# Fitting a minibinder to a Christensenella DUF3793 protein

How does a small protein hold on to a surface that is partly oily and partly charged? This site on a DUF3793 family protein from Christensenella is mostly helical, with aromatic and aliphatic side chains among arginines and a lysine. A binder has to cover the nonpolar groups while leaving the polar ones with water or a suitable partner.

Target sequence: MGTHRDFEKILARHCAPTIAGKKPASLVSLKKNKVDAEKWLYWYTRGMRKRGVYFYGLCDCEDRKLVLIYHEKLLRKILRKPNVRAYLFGCGYKETSFHAMLERLAQRVRECGDFPHEIGLFLGYPLSDVLGFIRHGGKNYKLAGPWKVYAGEKKARRLFERYRALSDAFDALIKEGKTIMCY

The starting design, a helical minibinder of 92 residues: DDDDDDEEIAEALLKILENSKNDDKKLAAFAMLAMLGLDDKENGEFLIKLHAKFYKNSISKRVKDVMDELLKADESGRRELIKSMLGSIFKD

Structure prediction before any mutation:
């Protein structure tokens, strides 16, 4: 099993913007043979909670555990937007409870062979880009990074640069022998 | 401010979607909710049409009329139209 340092590298690579309070959620896939997910998720729970950051298990798949790491305040704000609510309602998210919406997302992930398109909203992708992806079948995007961008590419580019800078900052802490929780 | 107004409008529209027995009211409320705060009118129309398929309804005249009015307006105009239409829907 990997060490807590190996786990922190995974968090730095995939979750730094969420842990830093700049992104509503991040998604990690933890390989069961390489990561003692139960141990390290438990170990970091208290420190993350102080930041308003939480772990939610989406799927316990064959060889991997899929976990949503979310900043509750930011994610609640996204999920309250009227047009986001309209799209999610159409996807079967009838419940208005935040935790019921997370449970419904987990059900959707288990049902799909691929990730459901609406997961992008939880990860902070603009609705226009989620819908653009569906309309264009993933083609004709203006910019590609953490997601495929169909509108507002100048704003998206600045955001992608910010996310990279946060990941780099977390990596620098690890290289200094510090915990990412020092950030 | 506008964020507080949008939250109140959205909550009222969601209540209609959850509780109404009238499919036309539900589809009209969905169209209003989808267009509230959405800059890209083509994505809003796409979302409304996609949703209408799940209720075994084609886009009704009521929903089409709501869409046409919302598409004519800018963002602030859409908010005012939705407030006006919402008062009418509640009286039914």

Every structure and outcome here is a computed prediction, and none comes from an experiment. A script chooses the swaps, all in the binder. Each mutant is built on, and compared with, the best design so far, called the reference.

## E18→N

What happens when E18→N puts a shorter, neutral side chain on helix 1?

Prediction: The mutant ranks far higher. Binder E18 only grazes target K94 and T96, whereas N18 forms a hydrogen bond to the backbone of K94. An amide can donate a hydrogen bond as well as accept one, which may suit this target loop better than a carboxylate does. The swap is carried forward.

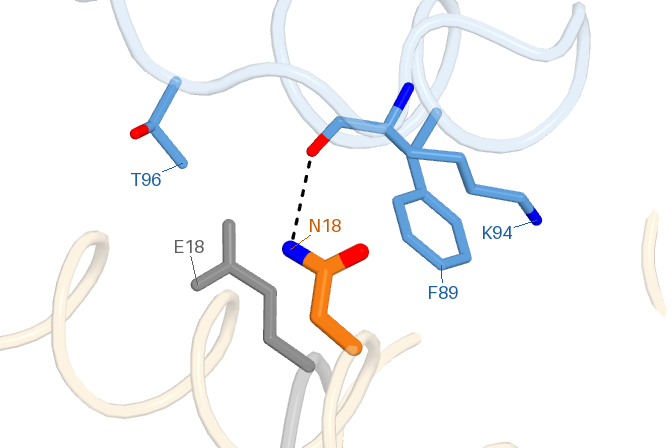
E18→N beside target F89, K94 and T96, with the old side chain gray, the new one orange and target residues blue. Each close-up shows one of several predicted models, with close polar atoms joined by dashes; the text counts only contacts that most of the models share.

## L14→R, F30→I, L33→M

How does the binder fare with L14→R on helix 1, plus F30→I and L33→M on helix 2?

Prediction: It is a far poorer predicted binder, and the reference stands. Binder L14 lies against target R85, F30 against target A86 and F89, and L33 against target P82, R85 and A86. The mutant cannot be placed reliably. Repulsion between arginines and disturbed packing are both plausible, but cannot be separated.

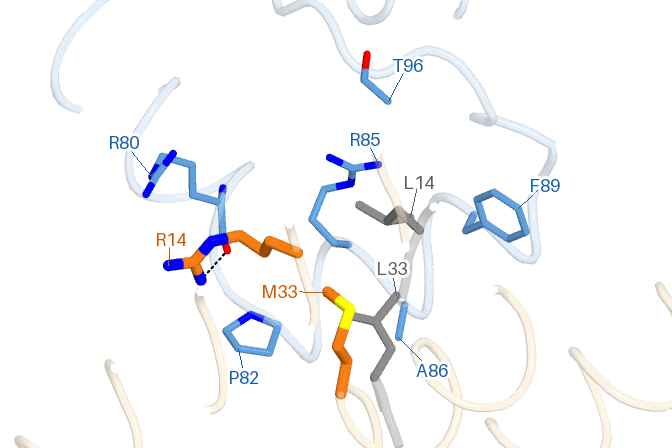
L33→M and L14→R with target R80, P82, R85, A86, F89 and T96.

## L14→F, L17→S, L47→D

What follows from L14→F and L17→S on helix 1, with L47→D on helix 3?

Prediction: The predicted effect is strongly negative, so none is kept. In the reference these leucines meet, in order, target R85, F89, and the pair A86 and Y87. No dependable complex emerges for the mutant. Serine and aspartate remove nonpolar surface and phenylalanine adds bulk, any of which might spoil the fit.

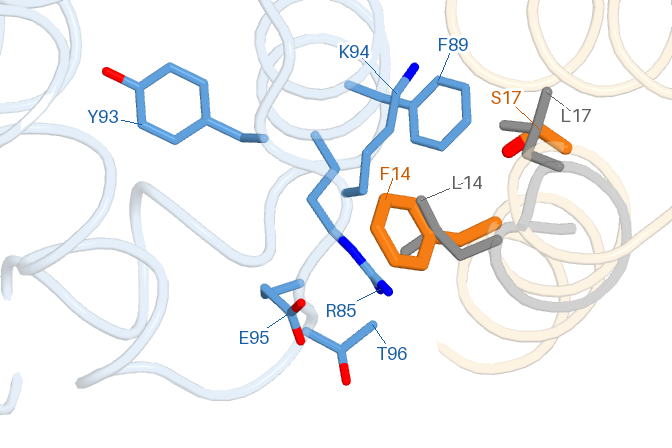
L14→F and L17→S near target R85, F89 and Y93 through T96.

## D3→E, N43→S, F54→K

Where do D3→E on helix 1 and N43→S and F54→K on helix 3 leave the design?

Prediction: It ranks higher and becomes the reference. Binder N43 touches target L131 and hydrogen-bonds to R135, while S43 rests against target S128. Binder F54 hardly reaches target G90, but K54 hydrogen-bonds to its backbone, a natural role for an amine on a flexible chain. Position 3 has no lasting contact either way. The credit belongs to the set.

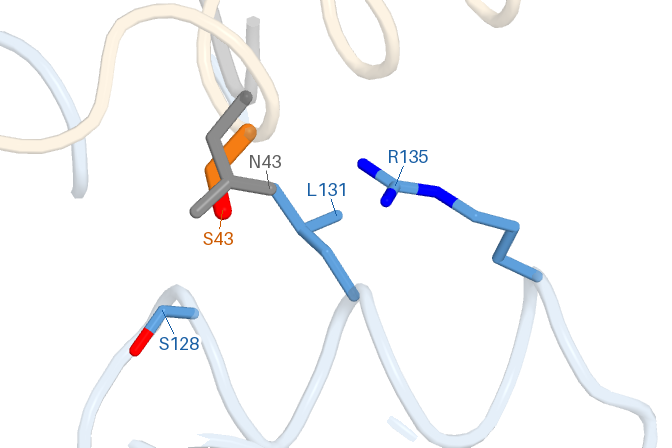
N43→S with target S128, L131 and R135.

## L47→Y

What does L47→Y, an aromatic ring on helix 3, do alone?

Prediction: The mutant ranks far lower and is dropped. Binder Y47 keeps leucine's contacts with target Y87 and L131 and even adds a hydrogen bond to the Y87 backbone. However, binder H51 loses target F89. The larger ring may shift the helix, at a cost the new bond does not repay.

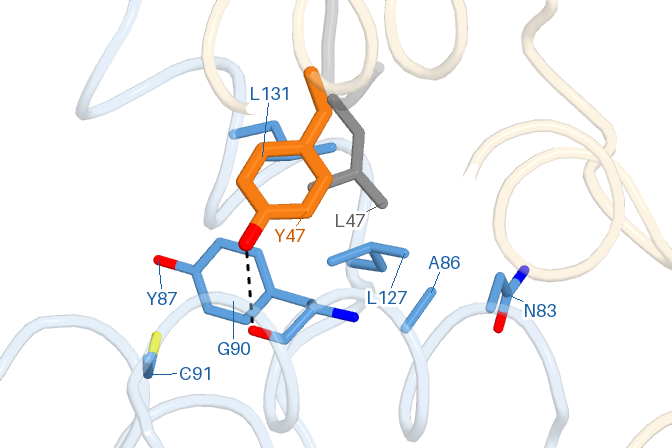
L47→Y among target N83, A86, Y87, G90, C91, L127 and L131.

## L17→M

Does L17→M, an unbranched chain on helix 1, make a difference?

Prediction: The ranking is essentially unchanged, and the reference keeps leucine. Both side chains sit against target F89. They are nonpolar and similar in size, so the ring probably accepts either.

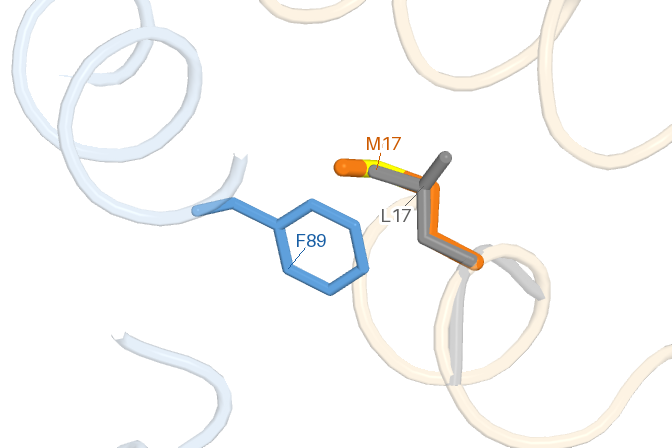
L17→M next to target F89.

## F30→I

What comes of F30→I by itself on helix 2?

Prediction: This is a poorer predicted binder, so F30 stays. Its ring covers target A86 and F89, which isoleucine only brushes. Binder H51 also leaves target F89, gaining a hydrogen bond to the backbone of A86. The smaller, branched side chain seems to lack the reach to fill this space.

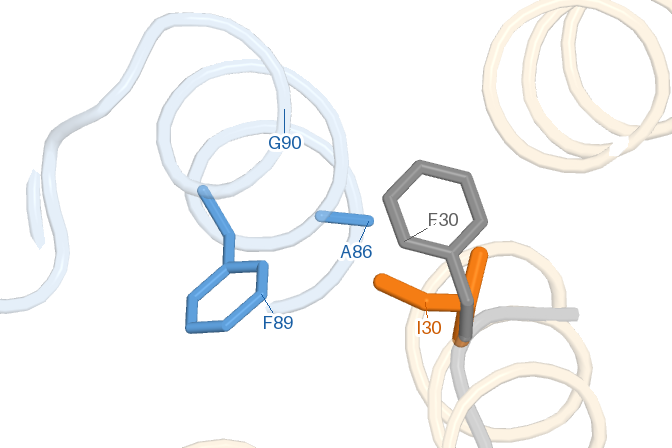
F30→I with target A86, F89 and G90.

## L33→I, L38→M, L47→Y

How do three leucine swaps, L33→I, L38→M and L47→Y, fare together?

Prediction: They rank far lower and are discarded. In the reference, binder L33 meets target P82, R85 and A86, loop residue L38 meets target N83, and L47 meets target Y87 and L131. The mutant's placement is too uncertain to read. L47→Y is costly alone and could suffice, although that does not clear the other two.

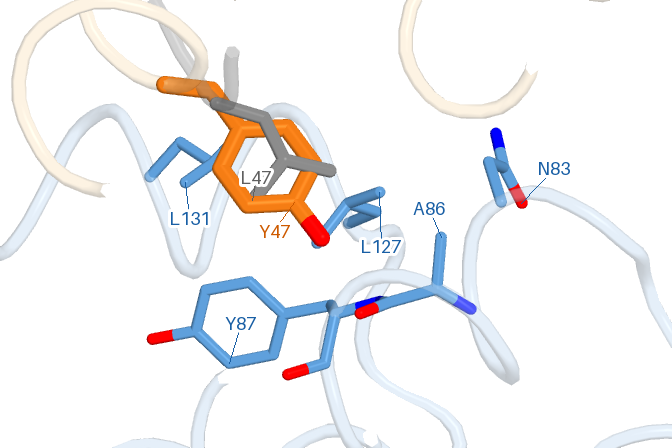
L47→Y with target N83, A86, Y87, L127 and L131.

## L33→V, E42→G, S43→A

What if L33→V, E42→G and S43→A shrink side chains on helices 2 and 3?

Prediction: The predicted effect is large and negative, leaving the reference in place. Binder V33 keeps target P82 and A86 but loses R85. Binder A43 gives up target S128 and just skims L131, while position 42 stays marginal to target R135. Target F89 gains binder L14 but loses binder F30. Thinner packing is a likely cause, and glycine may also loosen helix 3.

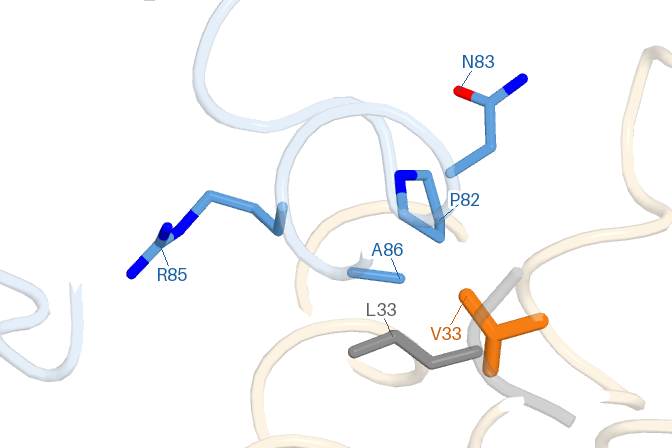
L33→V with target P82, N83, R85 and A86.

## N18→L, L38→R, E42→Q

Which way does the design move with nonpolar N18→L, charged L38→R and neutral E42→Q?

Prediction: It ranks lower, and nothing is kept. Binder N18 makes only light contact with target F89 and K94 in this reference, and L18 fits more closely against both. Yet binder R38 loses leucine's contact with target N83, and Q42, like E42, scarcely meets target R135. Losing the loop contact or the amide at 18 may outweigh the added packing.

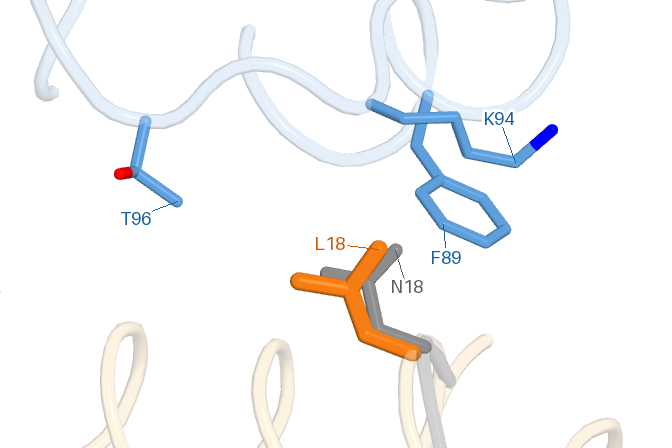
N18→L with target F89, K94 and T96.

## L17→M, M35→L, F46→E

What is the net result of two conservative swaps, L17→M and M35→L, with the acidic F46→E?

Prediction: The mutant ranks about level, so the reference holds. Binder F46 spans target L131, I134 and R135, whereas E46 keeps L131 and forms a salt bridge with R135, perhaps offsetting the lost ring. Binder M17 still meets target F89, now joined by binder L14, and position 35 stays off the interface. Binder A10 and S43 lose target P82 and S128, respectively.

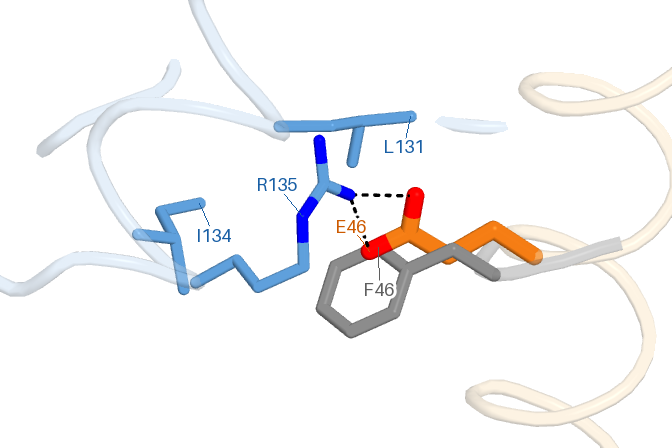
F46→E with target L131, I134 and R135.

## E11→I, L33→M, E42→Q

What happens when E11→I and E42→Q remove two charges, alongside L33→M?

Prediction: The predicted effect is roughly neutral, and the swaps are not adopted. Binder I11 loses glutamate's salt bridge to target R85. Binder M33 keeps target R85 and A86, trading P82 for a hydrogen bond between its backbone and that of N83. Binder Q42 settles closer against target R135. New salt bridges link binder E3 to target K77 and R80, and binder D4 to R80, so gains and losses may cancel.

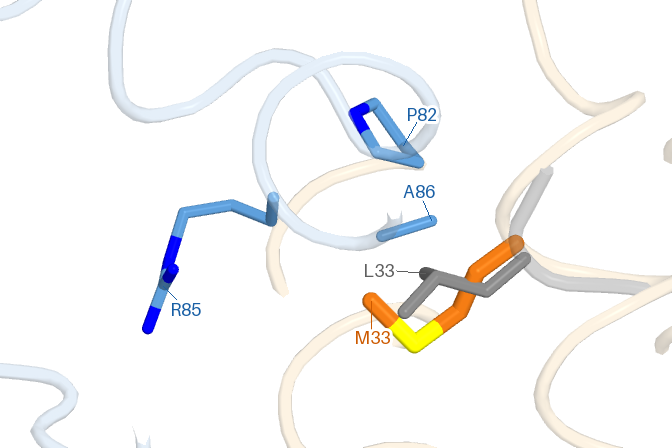
L33→M with target P82, R85 and A86.

## L14→D, L33→I, L36→K

How does the design respond when L14→D and L36→K add charges, together with L33→I?

Prediction: A far poorer predicted binder results, and it is set aside. Reference L14 lightly touches target R85, F89 and T96, while binder L33 and L36 both lean on target P82. No trustworthy arrangement is found for the mutant. Charged groups may be ill suited beside a proline or phenyl ring, and isoleucine's different branching could also matter.

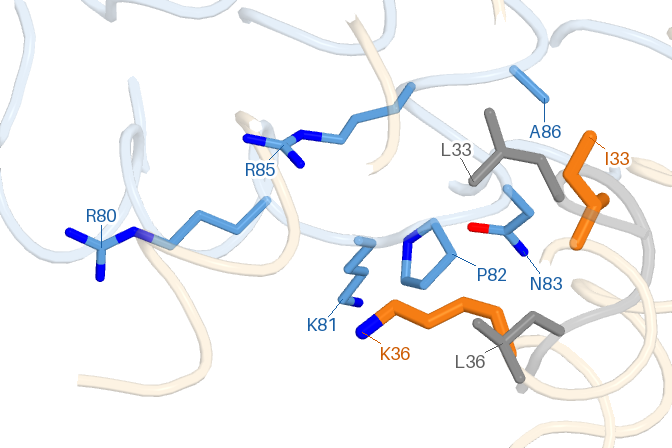
L33→I and L36→K, laid onto the earlier design's pose, with target R80 through N83, R85 and A86.

## L17→Y, N18→K, F30→R

What should we expect from L17→Y and N18→K on helix 1, with F30→R on helix 2?

Prediction: The mutant ranks far lower, so the reference remains. All three original residues border target F89, with binder L17 and F30 directly against it. The new contacts are unknown because the modelled complex is unreliable. Surrounding a nonpolar ring with more polar, water-loving groups is a plausible explanation.

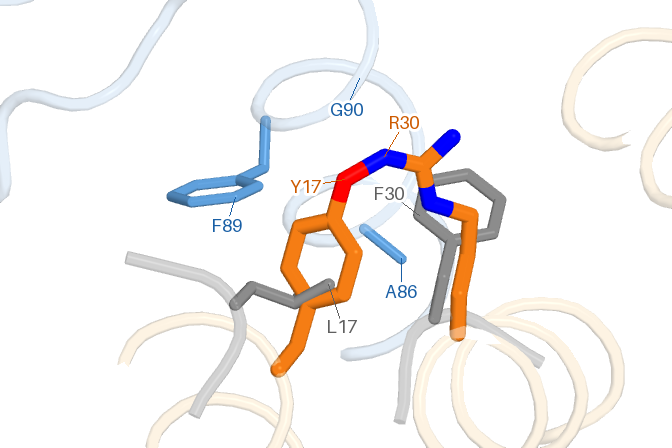
F30→R and L17→Y with target A86, F89 and G90.

## A10→L, A34→R, S43→G

What if A10→L and A34→R enlarge two alanines while S43→G removes a side chain?

Prediction: The predicted effect is sharply negative, and all three are dropped. Binder A10 sits against target P82, A34 just reaches target N83 and A86, and S43 touches target S128. The mutant has no convincing docked position. Crowding at the alanine sites or a less stable helix 3 could be responsible.

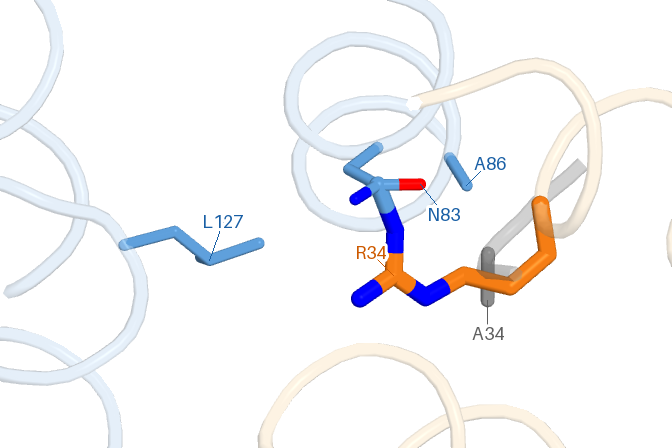
A34→R with target N83, A86 and L127.

## L17→M, M35→L, S76→K

How do L17→M and M35→L fare when joined by S76→K on helix 5?

Prediction: The mutant is a better predicted binder and becomes the reference. Binder M17 keeps target F89, and binder L14 now rests there too. Target N83 exchanges its contact with binder L38 for hydrogen bonds with binder D39 and the G37 backbone, while binder A10 loses target P82. Positions 35 and 76 have no stable target contact before or after, so the contacts do not reveal which swap matters.

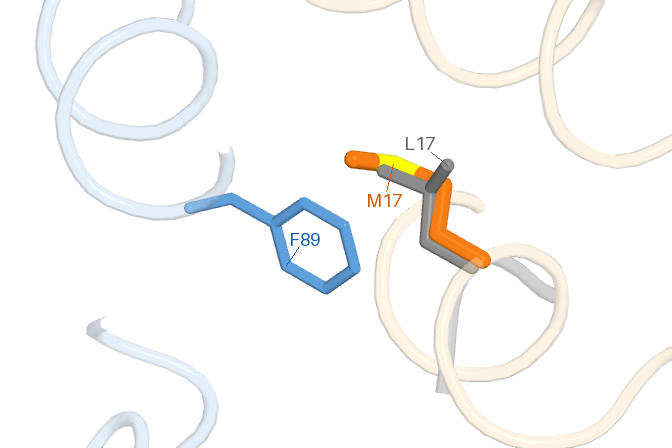
L17→M beside target F89.

## D6→Q, E7→S, L47→A

What do D6→Q and E7→S on helix 1 do in company with L47→A?

Prediction: The design ranks far lower, and the reference is retained. Binder position 6 stays at the fringe of target P82, S7 loses glutamate's salt bridge to target R85, and A47 leaves target Y87 and only grazes L131. Target N83 loses its hydrogen bonds to the binder and returns to binder L38. A gap at 47 and the missing charge pair may both contribute.

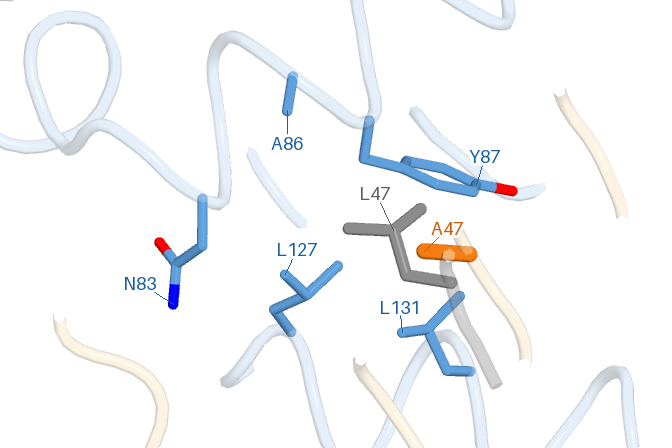
L47→A with target N83, A86, Y87, L127 and L131.

## The design and its target

The best design carries D3→E, L17→M, E18→N, M35→L, N43→S, F54→K and S76→K. It ranks far higher than the start, and its interface is predicted with confidence.

Its sequence: DDEDDDEEIAEALLKIMNNSKNDDKKLAAFAMLALLGLDDKESGEFLIKLHAKKYKNSISKRVKDVMDELLKADEKGRRELIKSMLGSIFKD

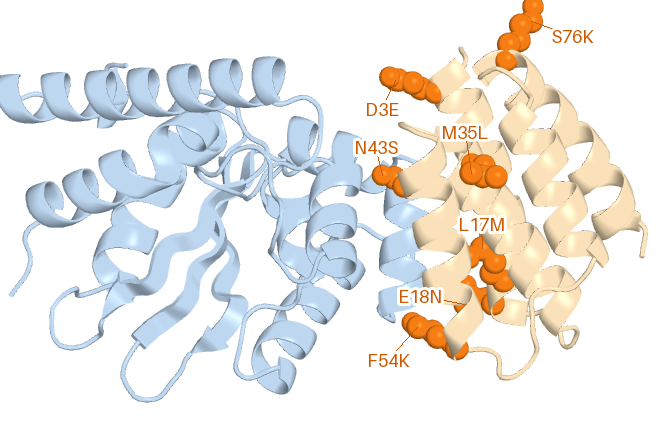
The whole final complex, with the target pale blue, the binder pale orange and side chains that differ from the start as orange spheres.

What does this target want from a binder? The predictions favor a nonpolar center with closely matched shapes. Single swaps support phenylalanine over isoleucine at binder position 30, by target A86, and leucine over tyrosine at 47, against target Y87 and L131. Position 17 accepts leucine or methionine, covering target F89 along with binder L14 and H51. Binder L33 and L36 cover the region around target P82, though their evidence comes only from combined swaps.

Around that center, the predictions favor polar partners. Asparagine at binder position 18, bonding to the target K94 backbone, is the clearest individual gain. Binder K54 reaches the target G90 backbone, G37 and D39 engage target N83, and E7 and E11 pair with target R85, although none of these is tested alone. Position 46, by target R135, appears to tolerate either a ring or an acid.

The predictions disfavor combinations that put charge into the nonpolar center, shorten its leucines or enlarge the neighboring alanines. They also caution against gaining a hydrogen bond at the expense of packing around target F89.